# Building a Small Binder Against a Bacterial Hexapeptide-Repeat Transferase, One Round at a Time

The target is a hexapeptide repeat-containing transferase from bacteria; the sequence used here may be only one domain of it. Proteins of this family typically fold their repeats into a coil of short strands.

Target sequence: MALRAFRGVSPRVHPSCFVDDSAQVVGDVELGEDSSIWLNTVMRGDVNPIRVGQRTNIQDLSLVHVTGGRSHTVIGDDVTVGHHVVLHGCLVGNRVLVGMGSILLDDVEVGDDCLIGAGTLLTPGTKIPPGSLVLGSPGKVKRPLTEDERAFLLMSAQHYVQIASEYRASR

The binder is a minibinder of three helices.

Starting design: GEKEKEAEEFLEFFKRLVEYAAKNEDGLEEVTMIYDFMEDMFDDPKFYEKFRNLYEEFLEKYKNQ

A model of the two together, with the target as the first chain:
Amino acid sequence: MALRAFRGVSPRVHPSCFVDDSAQVVGDVELGEDSSIWLNTVMRGDVNPIRVGQRTNIQDLSLVHVTGGRSHTVIGDDVTVGHHVVLHGCLVGNRVLVGMGSILLDDVEVGDDCLIGAGTLLTPGTKIPPGSLVLGSPGKVKRPLTEDERAFLLMSAQHYVQIASEYRASR
Amino acid sequence: GEKEKEAEEFLEFFKRLVEYAAKNEDGLEEVTMIYDFMEDMFDDPKFYEKFRNLYEEFLEKYKNQ
Repeated sequence: MALRAFRGVSPRVHPSCFVDDSAQVVGDVELGEDSSIWLNTVMRGDVNPIRVGQRTNIQDLSLVHVTGGRSHTVIGDDVTVGHHVVLHGCLVGNRVLVGMGSILLDDVEVGDDCLIGAGTLLTPGTKIPPGSLVLGSPGKVKRPLTEDERAFLLMSAQHYVQIASEYRASR
Repeated sequence: GEKEKEAEEFLEFFKRLVEYAAKNEDGLEEVTMIYDFMEDMFDDPKFYEKFRNLYEEFLEKYKNQ
């Protein structure tokens, strides 16, 4: 239902994960410990792999896909992916917040400890240095994050681990 | 409890953020995005009211800069 095989390949989801029944997780997808996939999110690892680290949350109505023969999608640890985000053939580091409504396209790379503003478009091949605040469409690096902002990225991920645990327990 | 402590930490972060960002050209965009993102993080209405008041004060200060 939420987890489906494609061409004989099934998702590998750590038992601690929360995956909502309305989510669609297809094919070659791996989810690490304490990660969560929220309502109506689609992850389709049909033509290349999708790899998600630990304690990462991918919020409602998001799309994670890949480009065959070109790019796969990797999302690190302690990442918050906001509502209605498109991650398509990109690499996202650790402790990143991807603001709701953002679109990250093929061969985009986001370094560790970045805050991506709501509605940001990162065009193919864009490289974001670690520790960046990124705003706009197309996204532009505005400045380094403060120490407080970096700590907030981790706090966000930890908060969602707790909320996901509550959702799991209420089933 | 632990939920109260977490709420206090988020609130304190937001307080420092709005003070810092009031001076920045992109401050409105950044603070508004974080405000919208954090709206669901407060279960206790008293913490939510404090959070909302900080944002409203920021908007007033930013408008008058």

The first two helices do the work at the interface. On helix 1, Phe10 and Phe13 lie against a target helix, touching Phe152 and its neighbours, while Glu6 hydrogen-bonds to the target's His159 and Arg16 forms a salt bridge with its Asp148. On helix 2, Met33 and Phe37 cover greasy strand residues such as Leu97 and Leu115, and Glu30 pairs with the target's Arg143. Helix 3 faces away. Each round below changes a few residues of the best design so far, called the working design.

Every structure and every effect on binding described here is a computer model's reasonable guess, and nothing was measured in a laboratory.

Round 1. The mutations were A21N, M33F and M38L. Ala21, on helix 1, had no steady contact with the target. On helix 2, Met33 touched the target's Leu115, Gly117 and Ala118, and Met38 sat against its Phe152. The short version for A21N, M33F and M38L: likely better binding, so all three were carried forward. Phe33 now also reached Leu97, Gly99 and Ile116, while Leu38 only grazed Phe152 and Asn21 came close to Arg143. The wider greasy contact of Phe33 is a plausible reason, though the three changes were never separated.

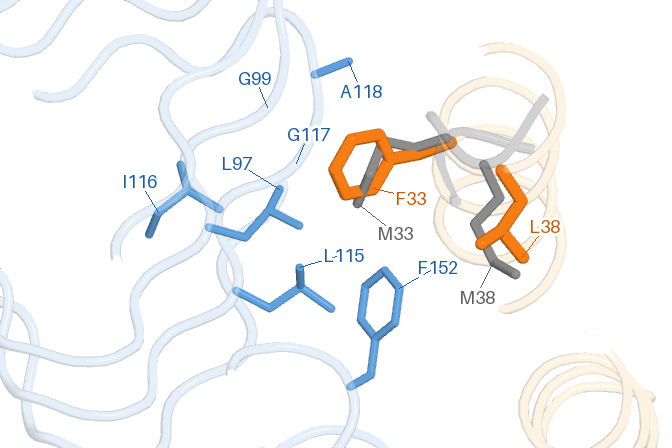
Close-up of M33F and M38L, with the old side chains in gray, the new ones in orange and target residues including Leu97, Leu115, Ala118 and Phe152 in blue. Here and below, any dashes link polar atoms that lie close in one sampled model; the description keeps to bonds found in a majority of the models.

Round 2. The mutations were E6T and F33Q. Glu6 held the target's His159 through a hydrogen bond, and Phe33 covered the greasy patch from Leu97 to Ala118. The E6T and F33Q form of the binder was predicted to grip the target far less tightly, and the working design stayed as it was. Thr6 only brushed His159 and Gln162. Gln33 hydrogen-bonded to the backbone of Ala118 but lost the leucines and Ile116. A polar side chain probably suits that greasy patch poorly, although losing Glu6 may have mattered as well.

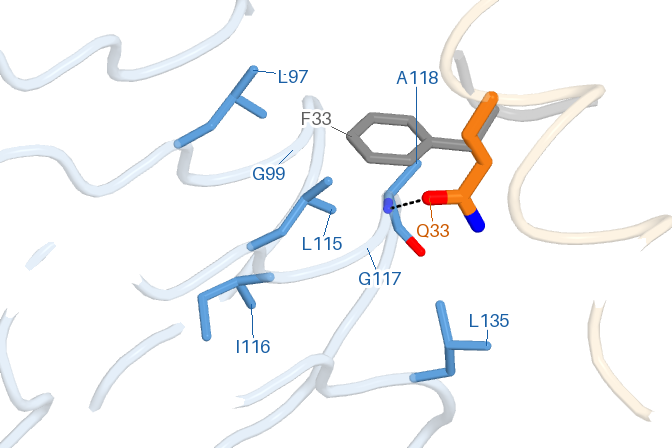
Close-up of F33Q, with the target's Leu97, Leu115, Ile116 and Ala118 among the residues drawn.

Round 3. The mutations were F10H and F37H. Phe10 touched the target's Phe152, Met155 and His159; Phe37 touched Thr80, Leu97, Phe152 and Ser156. Carrying F10H and F37H, the binder was expected to form an interaction with the target that is far weaker than that of the working design, so neither was kept. His10 held on to Met155 alone. His37 kept Leu97 and Phe152 and gained a hydrogen bond to Ser156. Swapping greasy rings for more polar ones may be the cause, but this pair alone cannot say which swap mattered.

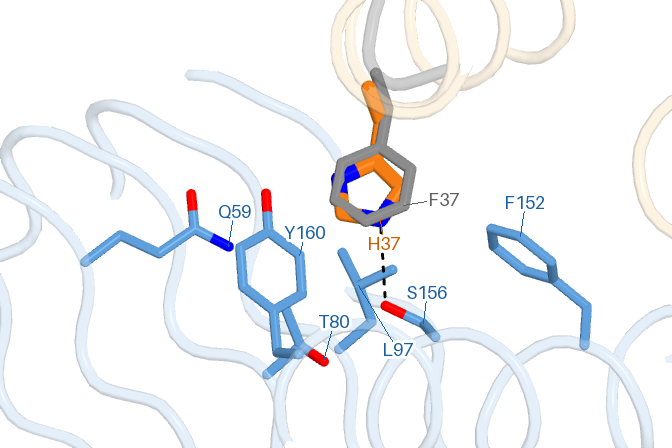
Close-up of F37H, with the target's Thr80, Leu97, Phe152 and Ser156 among the residues drawn.

Round 4. The mutations were F13Y and L38I. Phe13, on helix 1, lay against the target's Asp148, Glu149 and Phe152, while Leu38, on helix 2, made only slight contact with Phe152. The short version for F13Y and L38I: likely far worse binding, and both were dropped. The model could not settle on a placement for this variant, so there are no new contacts to read. Tyrosine adds a polar hydroxyl to an otherwise similar ring, which may sit badly here, but the contacts offer no firm explanation.

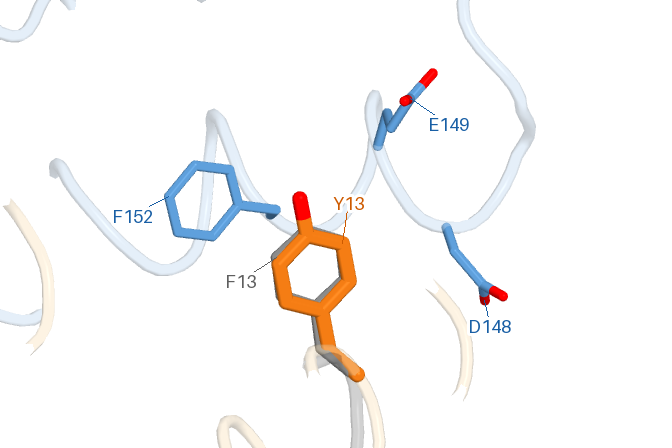
Close-up of F13Y, laid onto the earlier design's pose, with the target's Asp148, Glu149 and Phe152.

Round 5. The mutations were D26S and E29Q. Asp26, in the loop between helices 1 and 2, touched the target's Leu135 and formed a salt bridge with Lys142. Glu29, at the start of helix 2, also rested on Leu135. The D26S and E29Q form of the binder was modelled as gripping the target far less tightly, and the working design was unchanged. No dependable placement emerged. Both mutations remove a negative charge, and serine cannot replace the salt bridge to Lys142, which may be part of the reason.

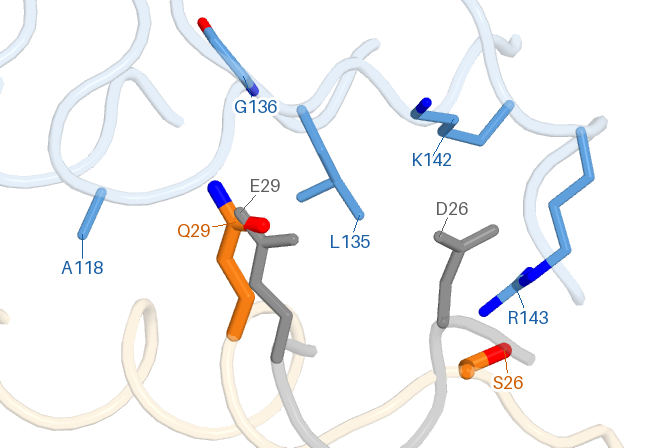
Close-up of D26S and E29Q, with the target's Leu135, Lys142 and Arg143 among the residues drawn.

Round 6. The mutations were F10N and E29K. Phe10 sat among the target's Phe152, Met155 and His159, and Glu29 lay on Leu135. Carrying F10N and E29K, the binder was predicted to form an interaction with the target that is far weaker than that of the working design, which therefore stood. The variant's position was too uncertain to assign contacts. Asparagine is small and polar, so it probably cannot replace the greasy ring at position 10; the share owed to Lys29 is unknown.

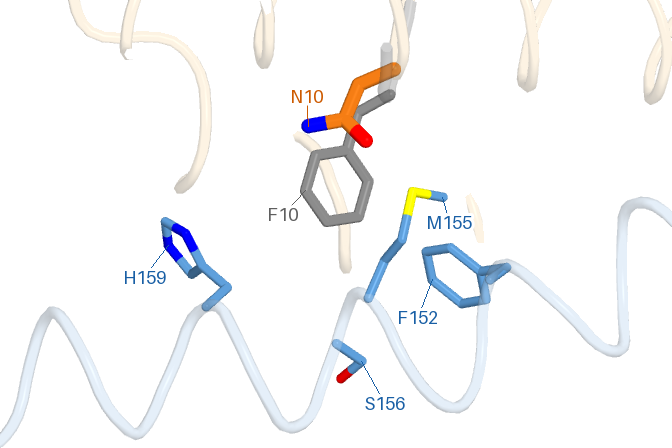
Close-up of F10N, with the target's Phe152, Met155, Ser156 and His159.

Round 7. The mutations were F13R and D40Q. Phe13 touched the target's Asp148, Glu149 and Phe152, and Asp40, late in helix 2, hydrogen-bonded to His83. The short version for F13R and D40Q: likely far worse binding, so both were set aside. Yet Arg13 formed a salt bridge with Asp148 and still touched Phe152, and Gln40 kept the bond to His83. Elsewhere, Phe10 lost His159 and Phe37 lost Phe152. Losing the greasy ring at position 13 may count for more than the gained charge pair, but the contacts only partly explain so large a drop.

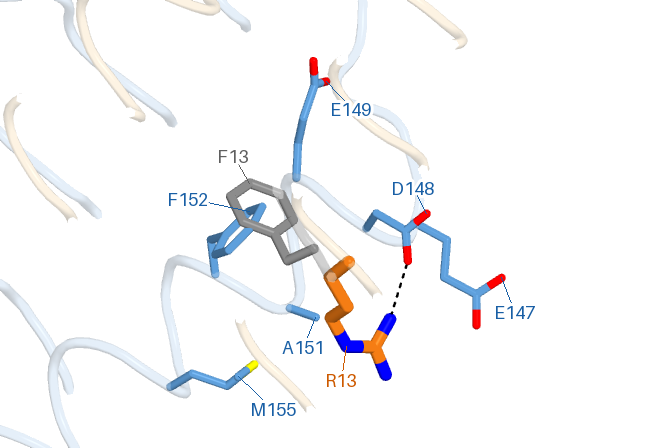
Close-up of F13R, with the target's Asp148, Glu149, Ala151 and Phe152 among the residues drawn.

Round 8. The mutations were E9L, I34G and F37Q. Glu9 skimmed the target's Met155, Ile34 rested on Leu115 and Phe152, and Phe37 touched Thr80, Leu97, Phe152 and Ser156. The E9L, I34G and F37Q form of the binder was expected to grip the target far less tightly, and nothing was carried forward. The model gave no trustworthy placement. Two greasy side chains were lost from the middle of helix 2 at once, a likely cause that cannot be divided between them.

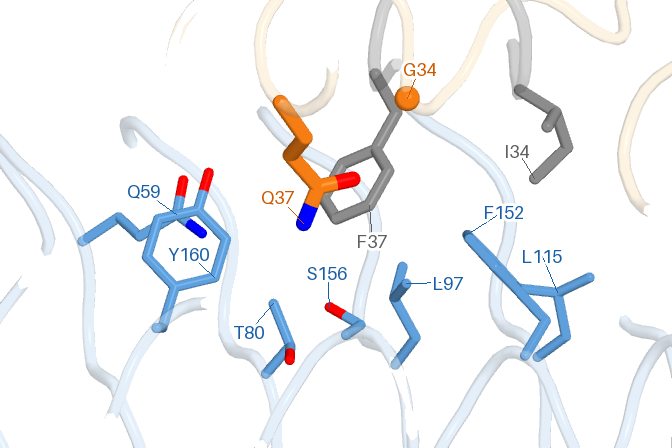
Close-up of I34G and F37Q, laid onto the earlier design's pose, with the target's Leu97, Leu115, Phe152 and Ser156 among the residues drawn.

Round 9. The mutations were L17K, E30Y and F33H. Leu17 lay on the target's Glu149; Glu30 touched Leu133 and paired with Arg143, despite sitting near the like-charged Glu149; Phe33 covered the patch around Leu115. Carrying L17K, E30Y and F33H, the binder was modelled as forming an interaction with the target that is far weaker than that of the working design, which was retained. Where the variant sits remained unclear. Tyr30 has no charge to pair with Arg143, one possible reason among three changes.

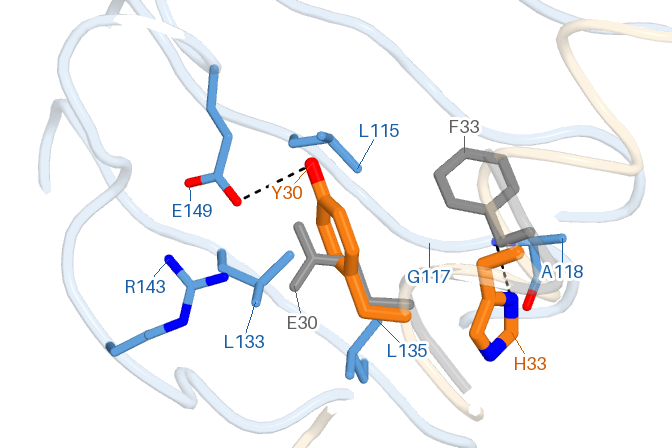
Close-up of E30Y and F33H, with the target's Leu115, Ala118, Leu133 and Arg143 among the residues drawn.

Round 10. The mutations were L17R and E30K. Leu17 rested on the target's Glu149, and Glu30 held Arg143 through a salt bridge while touching Leu133. The short version for L17R and E30K: likely far worse binding, and the working design did not change. Again there was no reliable placement. Lys30 would put a positive charge where a negative one had paired with Arg143, so repulsion is a reasonable suspicion, with the effect of Arg17 left open.

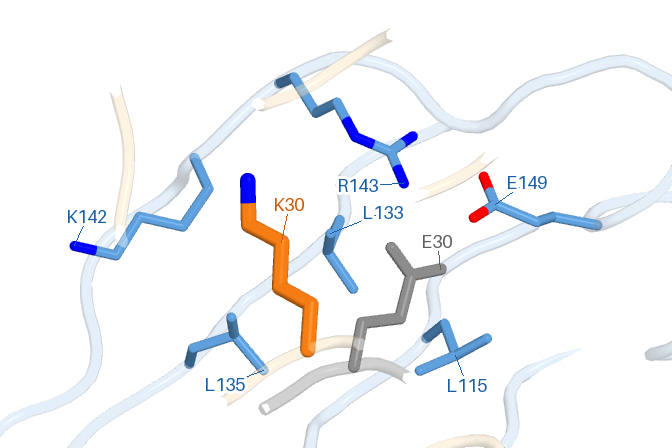
Close-up of E30K, with the target's Leu133, Lys142, Arg143 and Glu149 among the residues drawn.

Round 11. The mutations were E9Q and F37H. Glu9 made only light contact with the target's Met155, and Phe37 touched Thr80, Leu97, Phe152 and Ser156. The E9Q and F37H form of the binder was predicted to grip the target about as tightly, so the working design was left alone. Gln9 still just grazed Met155. His37 gave up Thr80, kept Leu97 and Phe152, and hydrogen-bonded to Ser156, which may make up for the lost greasy contact.

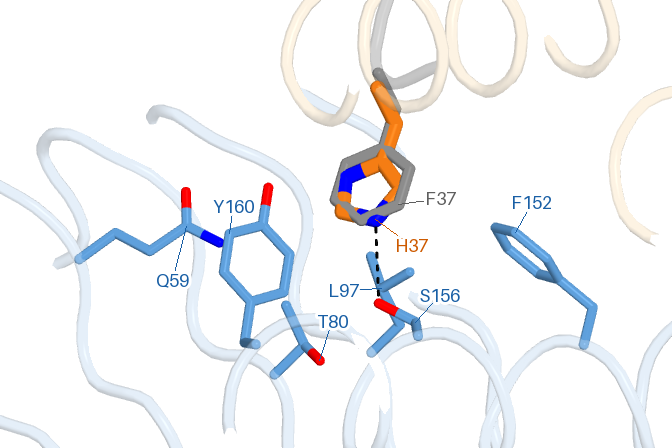
Close-up of F37H, with the target's Gln59, Leu97, Phe152 and Ser156 among the residues drawn.

Round 12. The mutations were F13L, E30K and F37H. Phe13 lay against the target's Asp148, Glu149 and Phe152, Glu30 paired with Arg143, and Phe37 touched Leu97, Phe152 and their neighbours. Carrying F13L, E30K and F37H, the binder was expected to form an interaction with the target that is far weaker than that of the working design, and all three were rejected. No contacts could be assigned with confidence. Since F37H had been tolerated beside E9Q, suspicion falls on the other two, either the lost ring or the reversed charge.

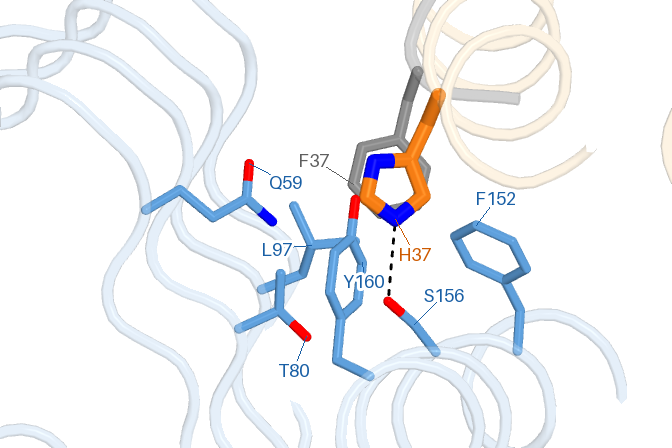
Close-up of F37H, with the target's Thr80, Leu97, Ser156 and Tyr160 among the residues drawn.

Round 13. The mutations were E9P, E29D and D40F. Glu9 barely met the target's Met155, Glu29 sat on Leu135, and Asp40 hydrogen-bonded to His83. The short version for E9P, E29D and D40F: likely far worse binding, so the working design held. The model found no steady position for the variant. Proline tends to disrupt helices, and position 9 lies within helix 1, which could be enough by itself; Phe40 would also lose the bond to His83.

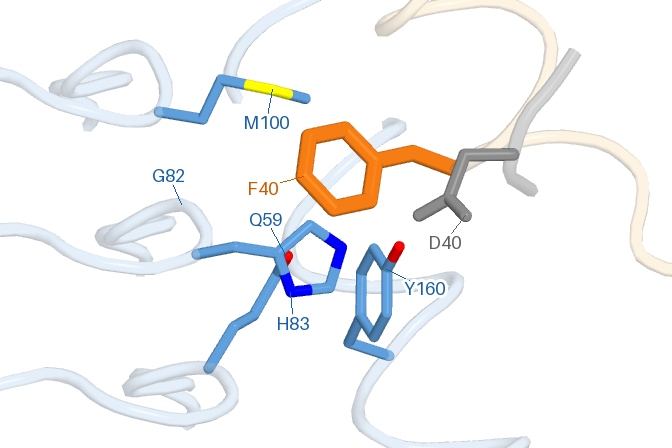
Close-up of D40F, laid onto the earlier design's pose, with the target's His83, Met100 and Tyr160 among the residues drawn.

Round 14. The mutations were F10H and F33T. Phe10 touched the target's Phe152, Met155 and His159, and Phe33 spread over Leu97, Leu115, Ile116 and the adjoining residues. The F10H and F33T form of the binder was modelled as gripping the target far less tightly, and neither mutation was adopted. Its placement could not be resolved. Both changes shrink greasy surface where the target is itself greasy, the likeliest reason, though their shares are unknown.

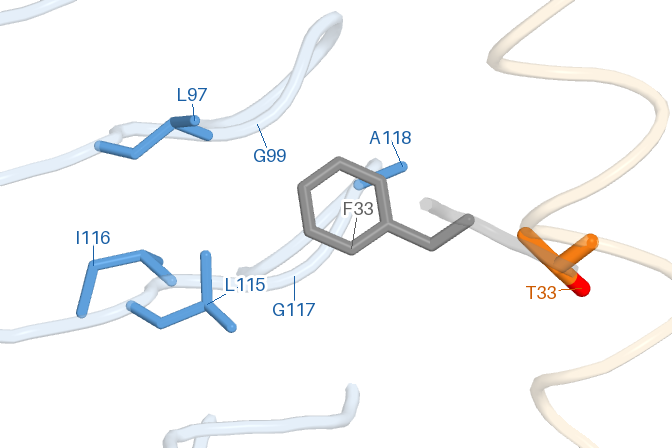
Close-up of F33T, laid onto the earlier design's pose, with the target's Leu97, Leu115, Ile116 and Ala118 among the residues drawn.

Round 15. The mutations were E9K and F42W. Glu9 only grazed the target's Met155, and Phe42, in the loop after helix 2, made slight contact with His159. Carrying E9K and F42W, the binder was predicted to form an interaction with the target that is stronger than that of the working design, so both became part of it. Trp42 now lay firmly on His159 and Met41 reached Ser156, although Lys3 lost its salt bridge with Glu166 and Phe10 lost His159. The larger aromatic surface of tryptophan is a plausible reason; Lys9 still hardly met Met155.

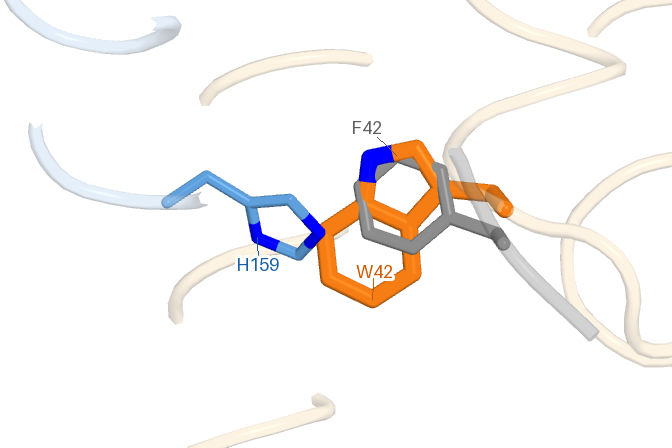
Close-up of F42W, with the target's His159.

Round 16. The mutations were K9Q and E29H. Lys9, newly installed, made faint contact with the target's Met155, and Glu29 rested on Leu135. The short version for K9Q and E29H: likely worse binding, and the working design stayed put. Gln9 and His29 kept the same contacts as the residues they replaced. Lys3 regained Glu166 and Phe10 regained His159, while Met41 lost Ser156. These contacts do not explain the decline.

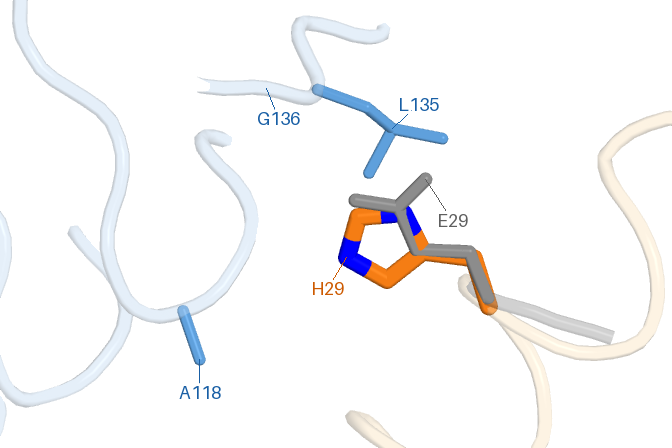
Close-up of E29H, with the target's Ala118, Leu135 and Gly136.

Round 17. The mutations were N24R and Y48K. Asn24, in the loop after helix 1, just brushed the target's Arg143, and Tyr48, on helix 3, had no steady contact. The N24R and Y48K form of the binder was expected to grip the target about as tightly, so neither was taken up. Arg24 sat near the like-charged Arg143, Lys48 touched nothing steadily, and Lys3 regained its salt bridge with Glu166. Both positions are probably too marginal to matter much.

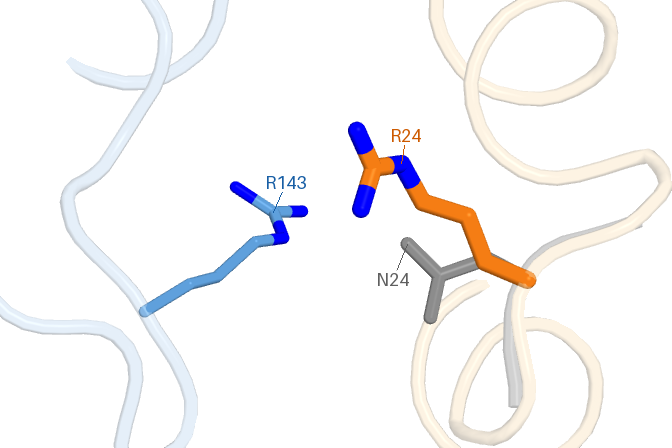
Close-up of N24R, with the target's Arg143.

Round 18. The mutations were F37H and Y62R. Phe37 touched the target's Thr80, Leu97, Phe152, Ser156 and Tyr160; Tyr62, on helix 3, had no steady contact. Carrying F37H and Y62R, the binder was modelled as forming an interaction with the target that roughly matches that of the working design, which was kept. His37 again held Leu97 and Phe152 and hydrogen-bonded to Ser156, a likely offset for its lost contacts. Arg62 stayed clear of the target, and the backbone of Met41 gained a hydrogen bond to His159.

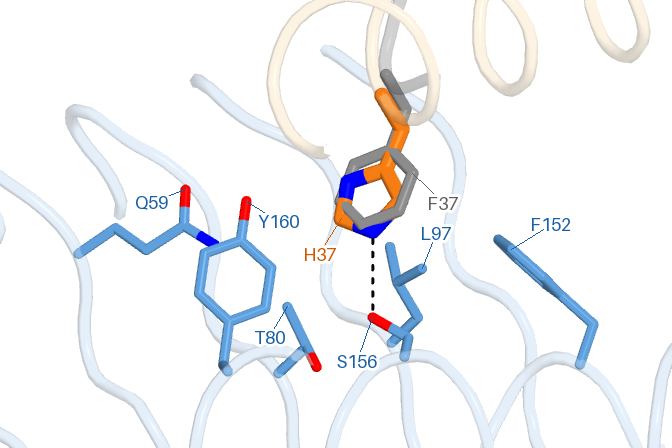
Close-up of F37H, with the target's Leu97, Phe152, Ser156 and Tyr160 among the residues drawn.

Round 19. The mutations were D26Y and D40N. Asp26 touched the target's Leu135 and formed a salt bridge with Lys142, while Asp40 hydrogen-bonded to His83. The short version for D26Y and D40N: likely far worse binding, and the working design was left intact. The variant had no dependable placement. Both mutations remove a negative charge, and Tyr26 cannot form the salt bridge to Lys142, which may explain part of the loss.

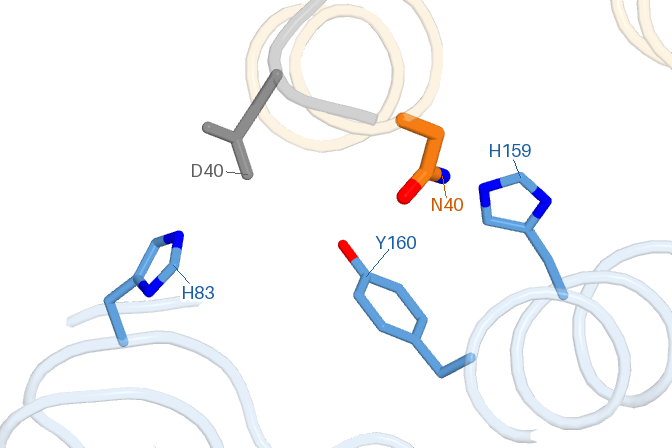
Close-up of D40N, laid onto the earlier design's pose, with the target's His83, His159 and Tyr160.

The best design overall is therefore the one from round 15, which carries E9K, A21N, M33F, M38L and F42W. It is predicted to bind far better than the starting design.

Final design: GEKEKEAEKFLEFFKRLVEYNAKNEDGLEEVTFIYDFLEDMWDDPKFYEKFRNLYEEFLEKYKNQ

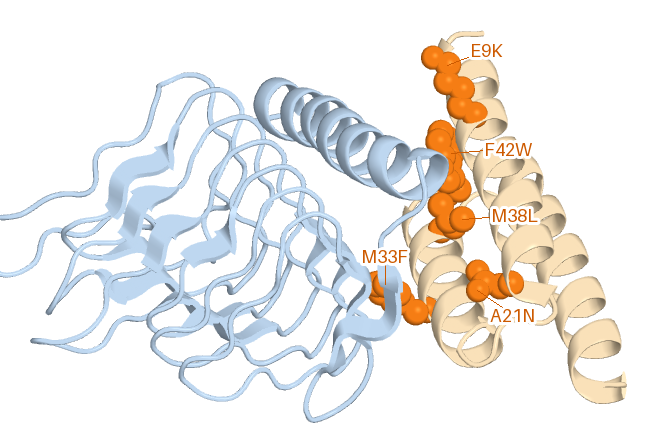
The whole final complex, with the target in pale blue, the binder in pale orange and the side chains that differ from the start as orange spheres.

What does this target want from a binder? The predictions favor a greasy, largely aromatic core framed by well-placed charges. Position 33 should be phenylalanine, facing the target's Leu97, Leu115 and Ile116; glutamine, histidine and threonine there all appeared in combinations predicted to be much weaker. Positions 10 and 13 also favor phenylalanine against Phe152 and its neighbours. No replacement tried at either held up, though each came with other changes. Position 37 is more forgiving: histidine was tolerated twice, apparently helped by Ser156. At position 42, tryptophan over His159 looks promising, although it arrived together with E9K.

Around that core, the predictions favor negative charge at positions 26 and 30, facing the target's Lys142 and Arg143, and it seems wise to avoid lysine at 30. Aspartate at 40, bonded to His83, is worth keeping, and so is glutamate at 29, though the reason there is unclear and neither position was tested alone. Position 9 accepts lysine or glutamine in some settings, but proline is a poor bet inside a helix. Positions 24, 48 and 62 appear free to vary, which makes them better places to adjust other properties than to look for a predicted gain in affinity.